Target, the bacterial ribonuclease VapC: MLVIDASALVLAVVDTTSRGAAVRQQLLSGVAAPHLVDAECGQALRGLVHRGVLPADRAATSLAAARDLVVQRYPVAPLQSRAWELRDNLSFYNATYVALAEVLDARLLTADRRLATAPGPECPIDLA

Starting nanobody: EVQLVESGGGLVQAGGSLRLSCVASGITISNNLMAWYRQPPGNERDWVATILADLIEYADSVKGRFTVSRDNAKNTLYLQMNSLEPEDTATYYCWDRRHRIWGQGTLVTVSS

In silico complex, binder last:
């Protein structure tokens, strides 16, 4: 079982290098995420368009693809207590993904190096 | 009905070419993460290629010889196979990740 955060999901749908290719290979078996992933992915893609990295029509296609890659979504409210416990070492958004991976006894895939090396998580974390 | 149907397989001489088709019905495959796999006789399914929107990857063993494309208007995924080798002999399957469905497969036999 694999949980994905928005950083890795954005890589999967936009990155043309071996880094993005490696993420796409891992997604063939399917991934889960909290519902907030959709908003974070949209915000990240919007940022790429505003910085001129990605054309708006390509970003729209990428957003639709990202939506469809996540096969199981989970509500955030049940994850709050554990995410709160992790708050000293992780942003609350990152802690939410960790809390989900812990509950599911799953690995977390992230492109965020600081998350991948942070103390506190009790799940395995893979750096994309 | 919801299905993927592969076609275009057959017997071909080494060095030859074939184009496989995977036609989807009952579902839309636009932008989906899809893959081609192959199963050599007596072996497990091996990954061949992946497509997500316009992002395409190939296994090292087929890179430069095989090309994936998708025609959204025809709801069809293609695999163009050039410079075929006997080691390419297999049943070829398409896979749609979103709907978790396989096609029935199409047999490719490459003779030396």
């Amino acid at each position: 079982m694999l949980v994905i955060d928005a950083s890795a999901l954005v890589l999967a749908v936009v990155d043309t290098t071996s880094r993005g290719a490696a993420v796409r290979q891992q997604l063939l078996s399917g991934v889960a995420a909290p519902h907030l992933v959709d908003a974070e992915c949209g915000q990240a893609l919007r940022g790429l368009v505003h910085r001129g990295v990605l054309p708006a029509d390509r970003a729209a296609t990428s957003l639709a693809a990202a939506r469809d890659l996540v096969v199981q979504r989970y509500p955030v409210a049940p994850l709050q207590s554990r995410a709160w416990e992790l708050r000293d070492n992780l942003s609350f958004y990152n802690a939410t993904y960790v809390a989900l991976a812990e509950v599911l006894d799953a690995r977390l895939l992230t492109a965020d190096r600081r998350l991948a090396t942070a103390p506190g998580p009790e799940c395995p974390i893979d750096l994309a | 009905e919801v299905q993927l149907v592969e076609s275009g397989g057959g017997l071909v001489q080494a060095g030859g070419s074939l184009r496989l088709s995977c036609v989807a019905s009952g579902i839309t495959i636009s932008n989906n993460l899809m893959a081609w796999y192959r199963q050599p006789p007596g072996n497990e399914r091996d990954w061949v290629a992946t497509i997500l929107a316009d992002l395409i990857e190939y296994a090292d063993s087929v890179k430069g010889r095989f090309t994936v494309s998708r025609d959204n208007a025809k709801n069809t995924l293609y695999l163009q196979m050039n410079s075929l080798e006997p080691e390419d002999t297999a049943t070829y399957y398409c896979w749609d990740r979103r709907h978790r469905i396989w096609g029935q497969g199409t047999l490719v036999t490459v003779s030396s």

The site is mostly helical, with a hydrophobic patch of target V13, L27, L28, A65 and L69 bordered by charged R24, R58 and D68. Binder L33 in CDR1 and L52 and L55 in CDR2 cover the patch, and framework W47 rests on target Q25. Binder D54, E57 and R98 form salt bridges with target R58, R24 and D68, respectively. Numbering is sequential along each chain and follows no antibody scheme. All structures and outcomes here are computed, and none has been tested experimentally.

The first candidate combines N31Y, N32D and L33I in CDR1 with L52Y in CDR2, and predicted affinity decreases sharply. Binder N31 and N32 only graze the target, whereas L33 and L52 sit on the hydrophobic patch. The variant cannot be placed reliably, so crowding by Y52 or repulsion between D32 and target D68 remain guesses.

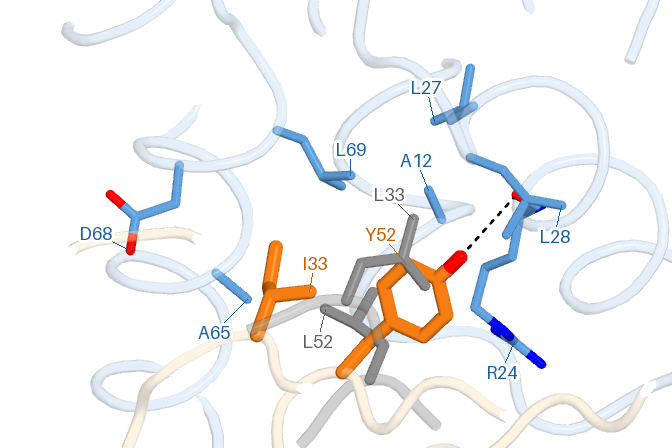
L52Y and L33I near target R24, L27, L28 and L69, with old side chains gray, new ones orange and target residues blue. Here and below, any dashes link polar atoms that lie close in one sampled model; the text goes by what most predictions agree on, which may be fewer bonds.

R97K, in CDR3, leaves predicted affinity essentially unchanged. The arginine hydrogen-bonds to the backbone of target L27 and lies against L28 and G30. Lysine keeps that bond, adds one to the S29 backbone and leans on L27 and L69 instead, apparently an even trade. The starting design remains the current lead.

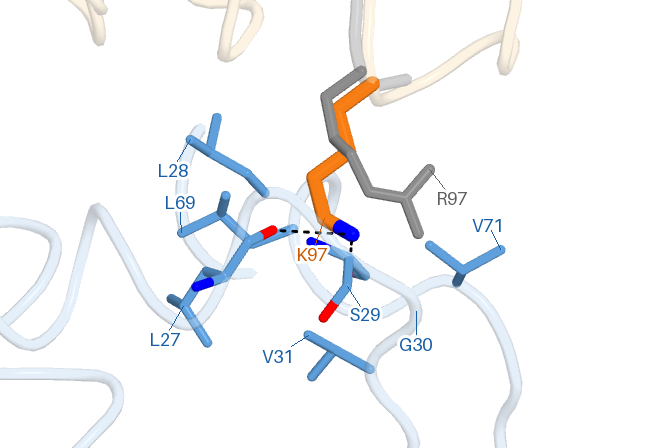
R97K beside target L27, L28, S29, G30 and L69.

T50P, in CDR2, is computed to be strongly unfavorable. The threonine only brushes target Q25 and L28, yet the variant has no dependable binding mode. Proline removes a backbone NH and restricts the chain, so it may distort the support for the CDR2 loop.

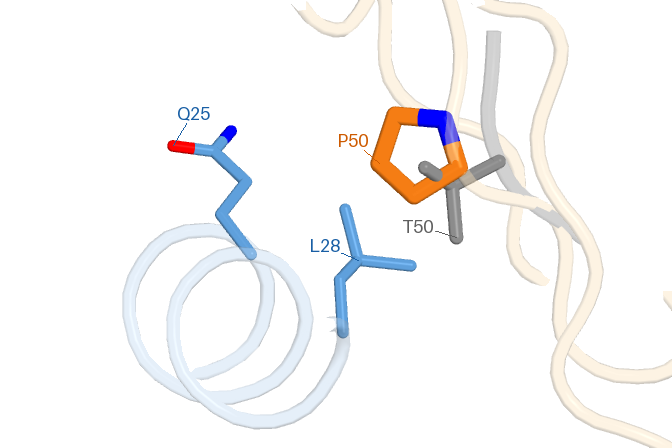
T50P near target Q25 and L28.

With L33F, predicted affinity increases. The ring keeps the leucine's contacts with target L27, L28 and L69 and extends to R24, although binder L52 loses touch with target V13. Fuller coverage of the patch plausibly helps in this background, and the candidate becomes the current lead.

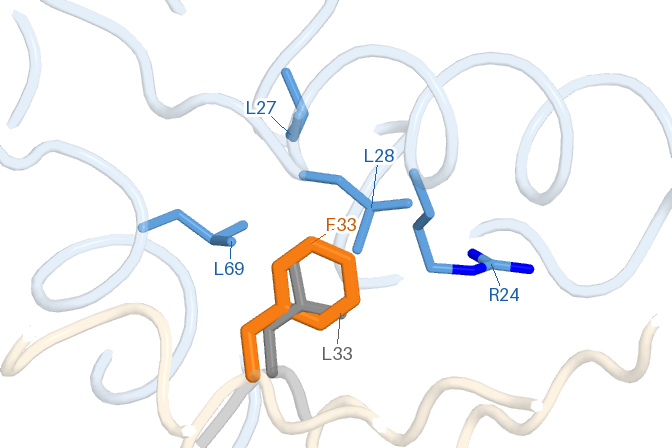
L33F among target R24, L27, L28 and L69.

Predicted affinity decreases steeply with E57Y. The glutamate lies against target A21 and pairs with R24. Tyrosine removes the charge and adds a bulky ring, and no trustworthy complex emerges to show which matters.

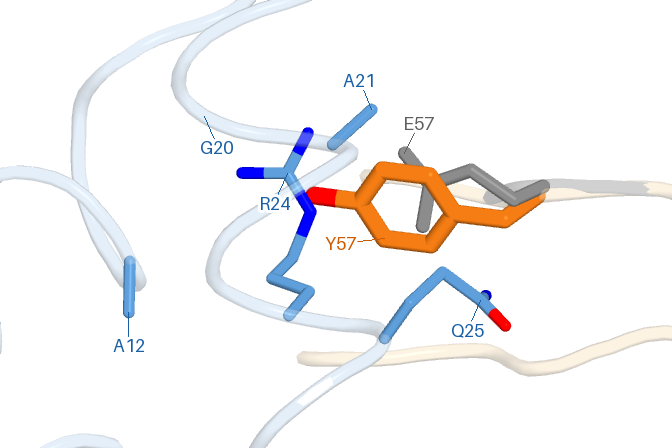
E57Y laid onto the earlier design's pose, near target A21, R24 and Q25.

E57S, at the same position, is computed to be neutral. Serine replaces the salt bridge with a hydrogen bond to target R24. Elsewhere, binder W95 and R97 gain contacts with target L28, while binder R98 loses its pairing with target D68. The charge at 57 thus looks dispensable, which points to bulk as tyrosine's problem. The current lead keeps E57.

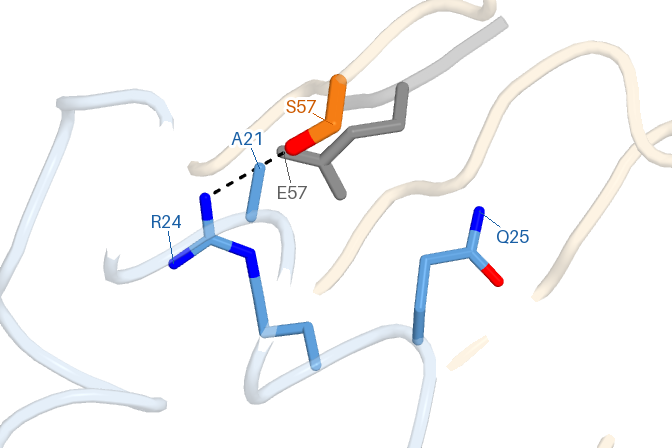
E57S beside target A21, R24 and Q25.

R97Q is computed to be strongly favorable. In the current lead, the arginine hydrogen-bonds to the backbone of target L27 and L69. Glutamine preserves both bonds and the contacts with L28 and G30, giving up only the packing against L69. Binder L52 regains target V13, and binder W95 now bonds to the target L28 backbone. Since lysine changed little, a neutral amide may suit this greasy edge better than a cation that is costly to desolvate. Q97 is carried forward.

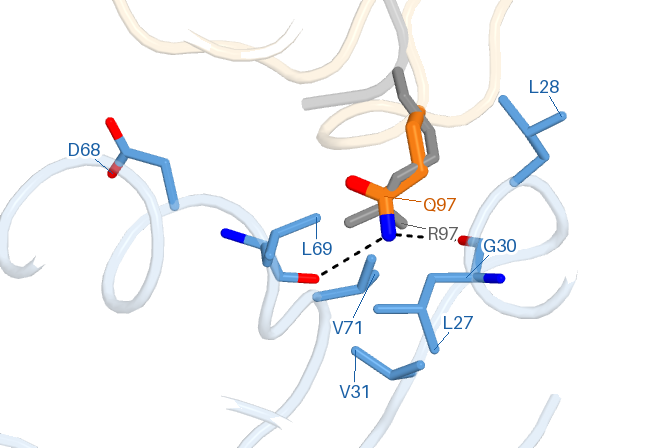
R97Q beside target L27, L28, G30 and L69.

Together, F33L, A53G, E57R and R100G bring a large decrease in predicted affinity, and the binder finds no convincing position. Binder R57 would face target R24 with like charge, and G100 replaces an arginine that touches target M1 and bonds to the S29 backbone. The glycines could also loosen CDR2 and CDR3, but the causes cannot be separated.

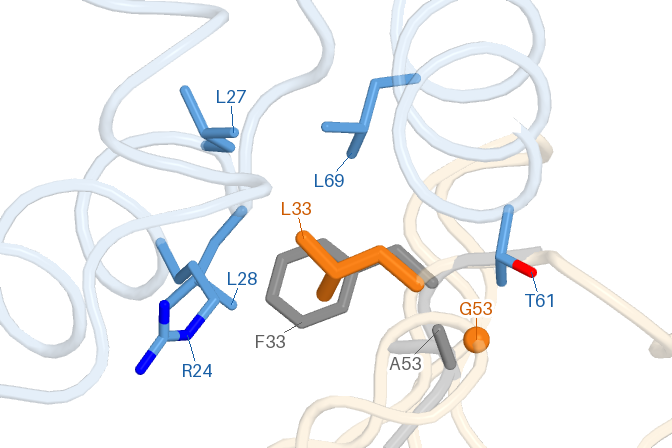
F33L and A53G with target R24, L27, L28, T61 and L69.

F33L alone makes no appreciable difference to predicted affinity. Leucine still covers target L27, L28 and L69 but no longer reaches R24, and binder L52 slips off target L69. The ring's earlier advantage seems to fade once Q97 is present, and this reversion alone does not explain the preceding loss. The current lead retains F33.

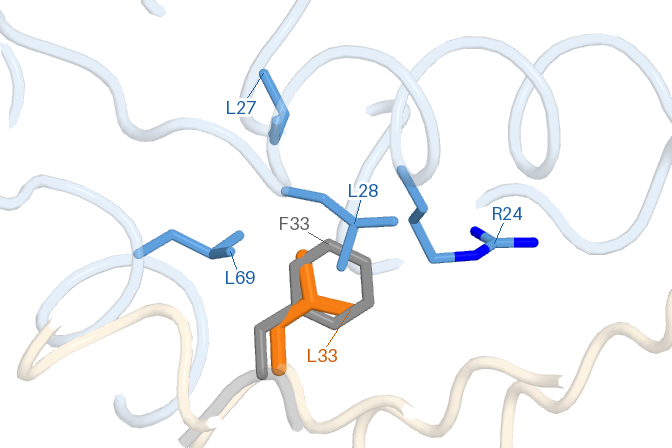
F33L among target R24, L27, L28 and L69.

The set N32L, L52F, L55N and W95D is computed to be highly unfavorable. It enlarges binder L52 in the middle of the patch, puts a polar group where L55 meets target V13 and R24, and replaces the tryptophan that bonds to the target L28 backbone. With no credible complex to inspect, any of these could contribute.

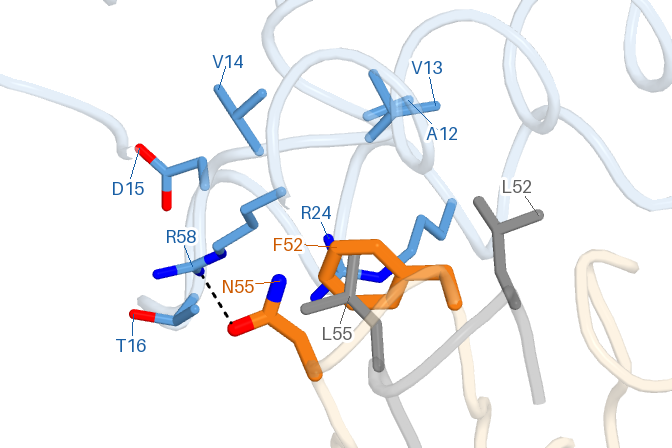
L52F and L55N near target V13, T16, R24 and R58.

Predicted affinity holds steady with A53L, in CDR2. Alanine just grazes target T61, while leucine reaches A65. Binder L52 loses A65 at the same time, so the contact seems merely to change hands, and the substitution is not adopted.

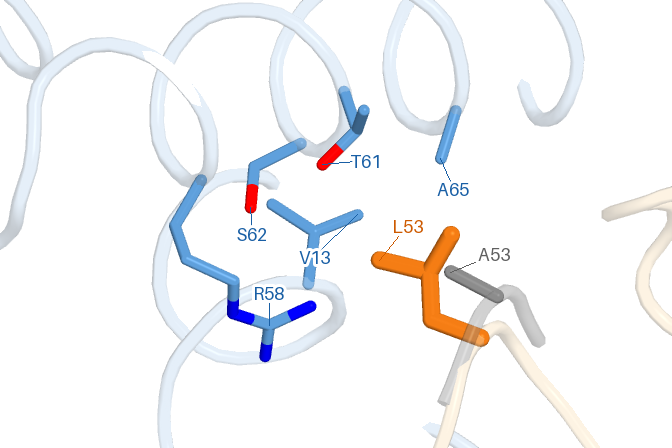
A53L near target R58, T61 and A65.

When L52V, D54E, W95A and R98S are combined, predicted affinity decreases. Valine keeps target R24 and L69 but falls short of V13 and A65. Glutamate, despite having the same charge, does not reproduce the aspartate's salt bridge to target R58, and A95 makes no lasting contact. Binder S98 bonds to the target D68 backbone and CDR1 gains contacts with D68, but binder Q97 loses its backbone bonds. The losses presumably outweigh the gains.

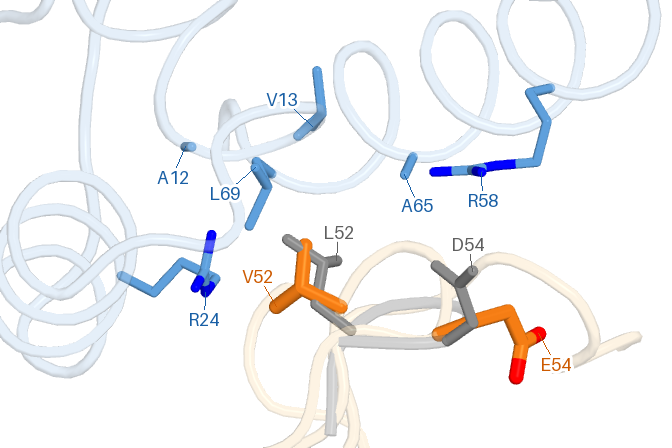
L52V and D54E with target V13, R24, R58, A65 and L69.

A candidate carrying L52F, L55E, Q97H and R98M is computed to be very unfavorable, and its placement is uncertain. It brings a charge up to hydrophobic target V13, replaces the binder's amide at 97 and removes the cation beside target D68. It also repeats L52F, again without isolating it.

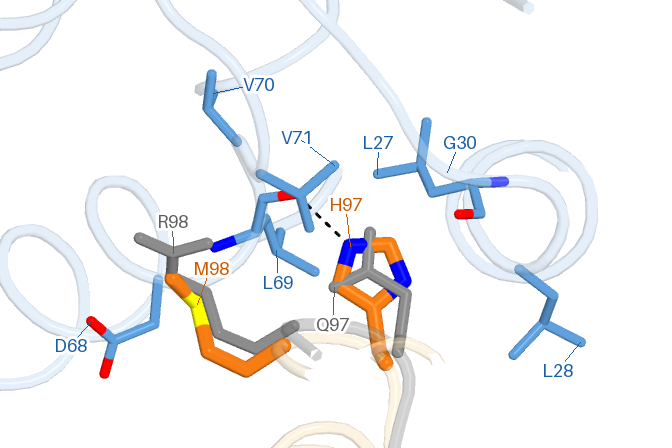
Q97H and R98M near target L27, L28, D68 and L69.

With N32L, F33L, A53L and R98K, predicted affinity increases. Binder L32 rests against target D68, which the asparagine only skimmed. Binder L33 covers target L27, L28 and L69, and binder L53 spans target R58 and A65, taking the latter over from L52. Binder K98 forms a salt bridge with target D68, whereas the arginine touched it without one and sat near the like charge of target R73. Binder N31 also settles onto target A65. F33L and A53L were each neutral alone, so the gain may come from N32L, R98K or the combination. All four enter the current lead.

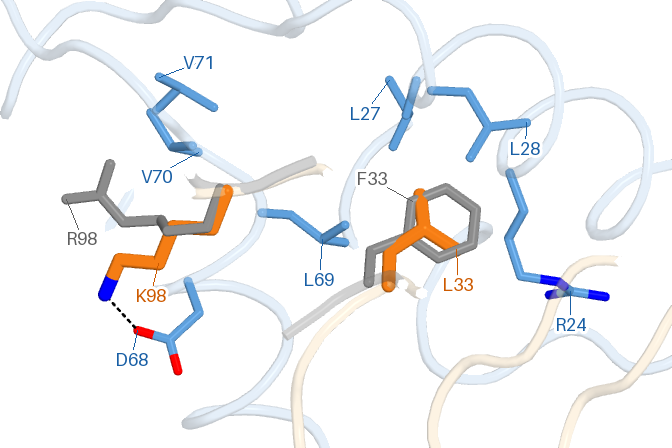
F33L and R98K with target L27, L28, D68 and L69.

L52F, L53F, E57H and K98Y together make predicted affinity decrease markedly. The binder adopts a different pose, with F52 on target V13, A65 and L69, F53 on T16 and R24, H57 bonded to the L28 backbone, and Y98 on A60, T61 and A64. The salt bridges from binder positions 57 and 98 disappear. The added rings probably cannot all fit the original arrangement.

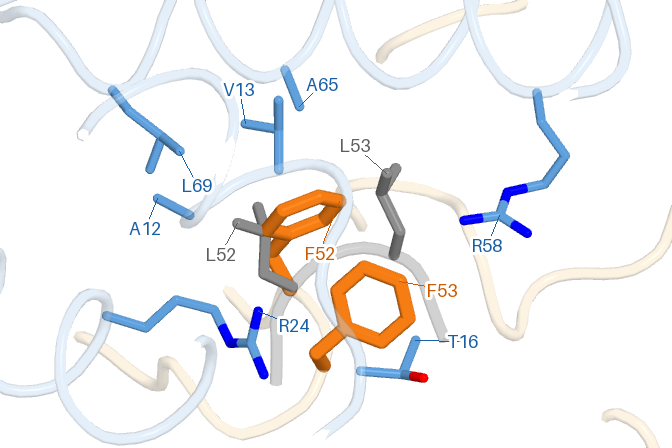
L52F and L53F with target V13, T16, R24, A65 and L69.

The combination of L33S, A35I, E57Y and K98I is computed to be severely unfavorable and yields no well-defined complex. Serine strips hydrophobic cover from target L27, L28 and L69, I35 adds bulk near L28, and I98 cannot pair with target D68. E57Y was already damaging alone and may be sufficient here.

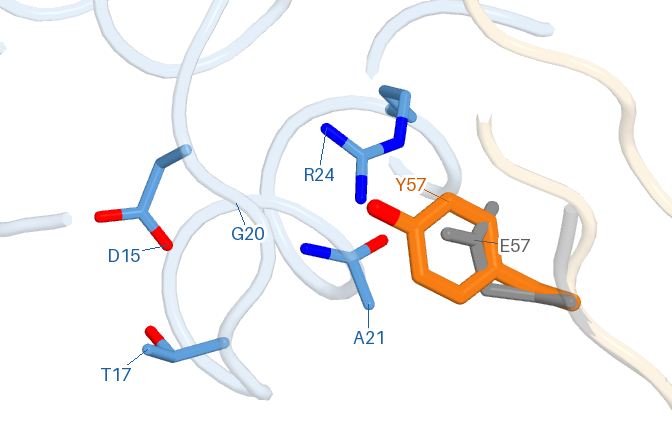
E57Y laid onto the earlier design's pose, near target G20, A21 and R24.

The best design overall carries N32L, A53L, R97Q and R98K, with position 33 back at leucine. Its modelled interface is confident, and its predicted affinity is far above that of the start.

Final nanobody: EVQLVESGGGLVQAGGSLRLSCVASGITISNLLMAWYRQPPGNERDWVATILLDLIEYADSVKGRFTVSRDNAKNTLYLQMNSLEPEDTATYYCWDQKHRIWGQGTLVTVSS

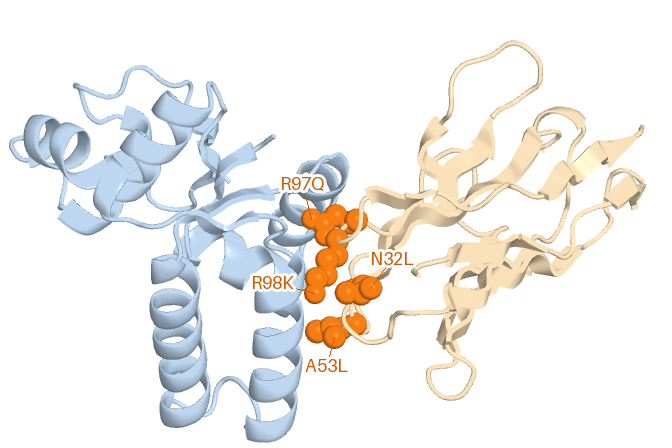
The final complex, with the target pale blue, the binder pale orange and side chains that differ from the start as orange spheres.

For this target, the predictions favor hydrophobic cover over V13, L27, L28 and L69, supplied by leucine or phenylalanine at binder position 33 and leucines at 52 and 55. The clearest single gain is neutral glutamine at binder 97, bonding to the target L27 and L69 backbone, with binder W95 and R100 engaging the neighboring backbone. At the rim, the favored arrangement has binder D54 facing target R58, glutamate or serine at 57 facing target R24, and K98 facing target D68. Leucines at binder 32 and 53 accompany these, though neither has a demonstrated benefit alone.

The predictions argue against proline at binder 50 and tyrosine at 57. Aromatic or smaller residues at 52, polar ones at 33 or 55, and loss of W95 or the cation at 98 also warrant caution, although that evidence comes only from combined substitutions.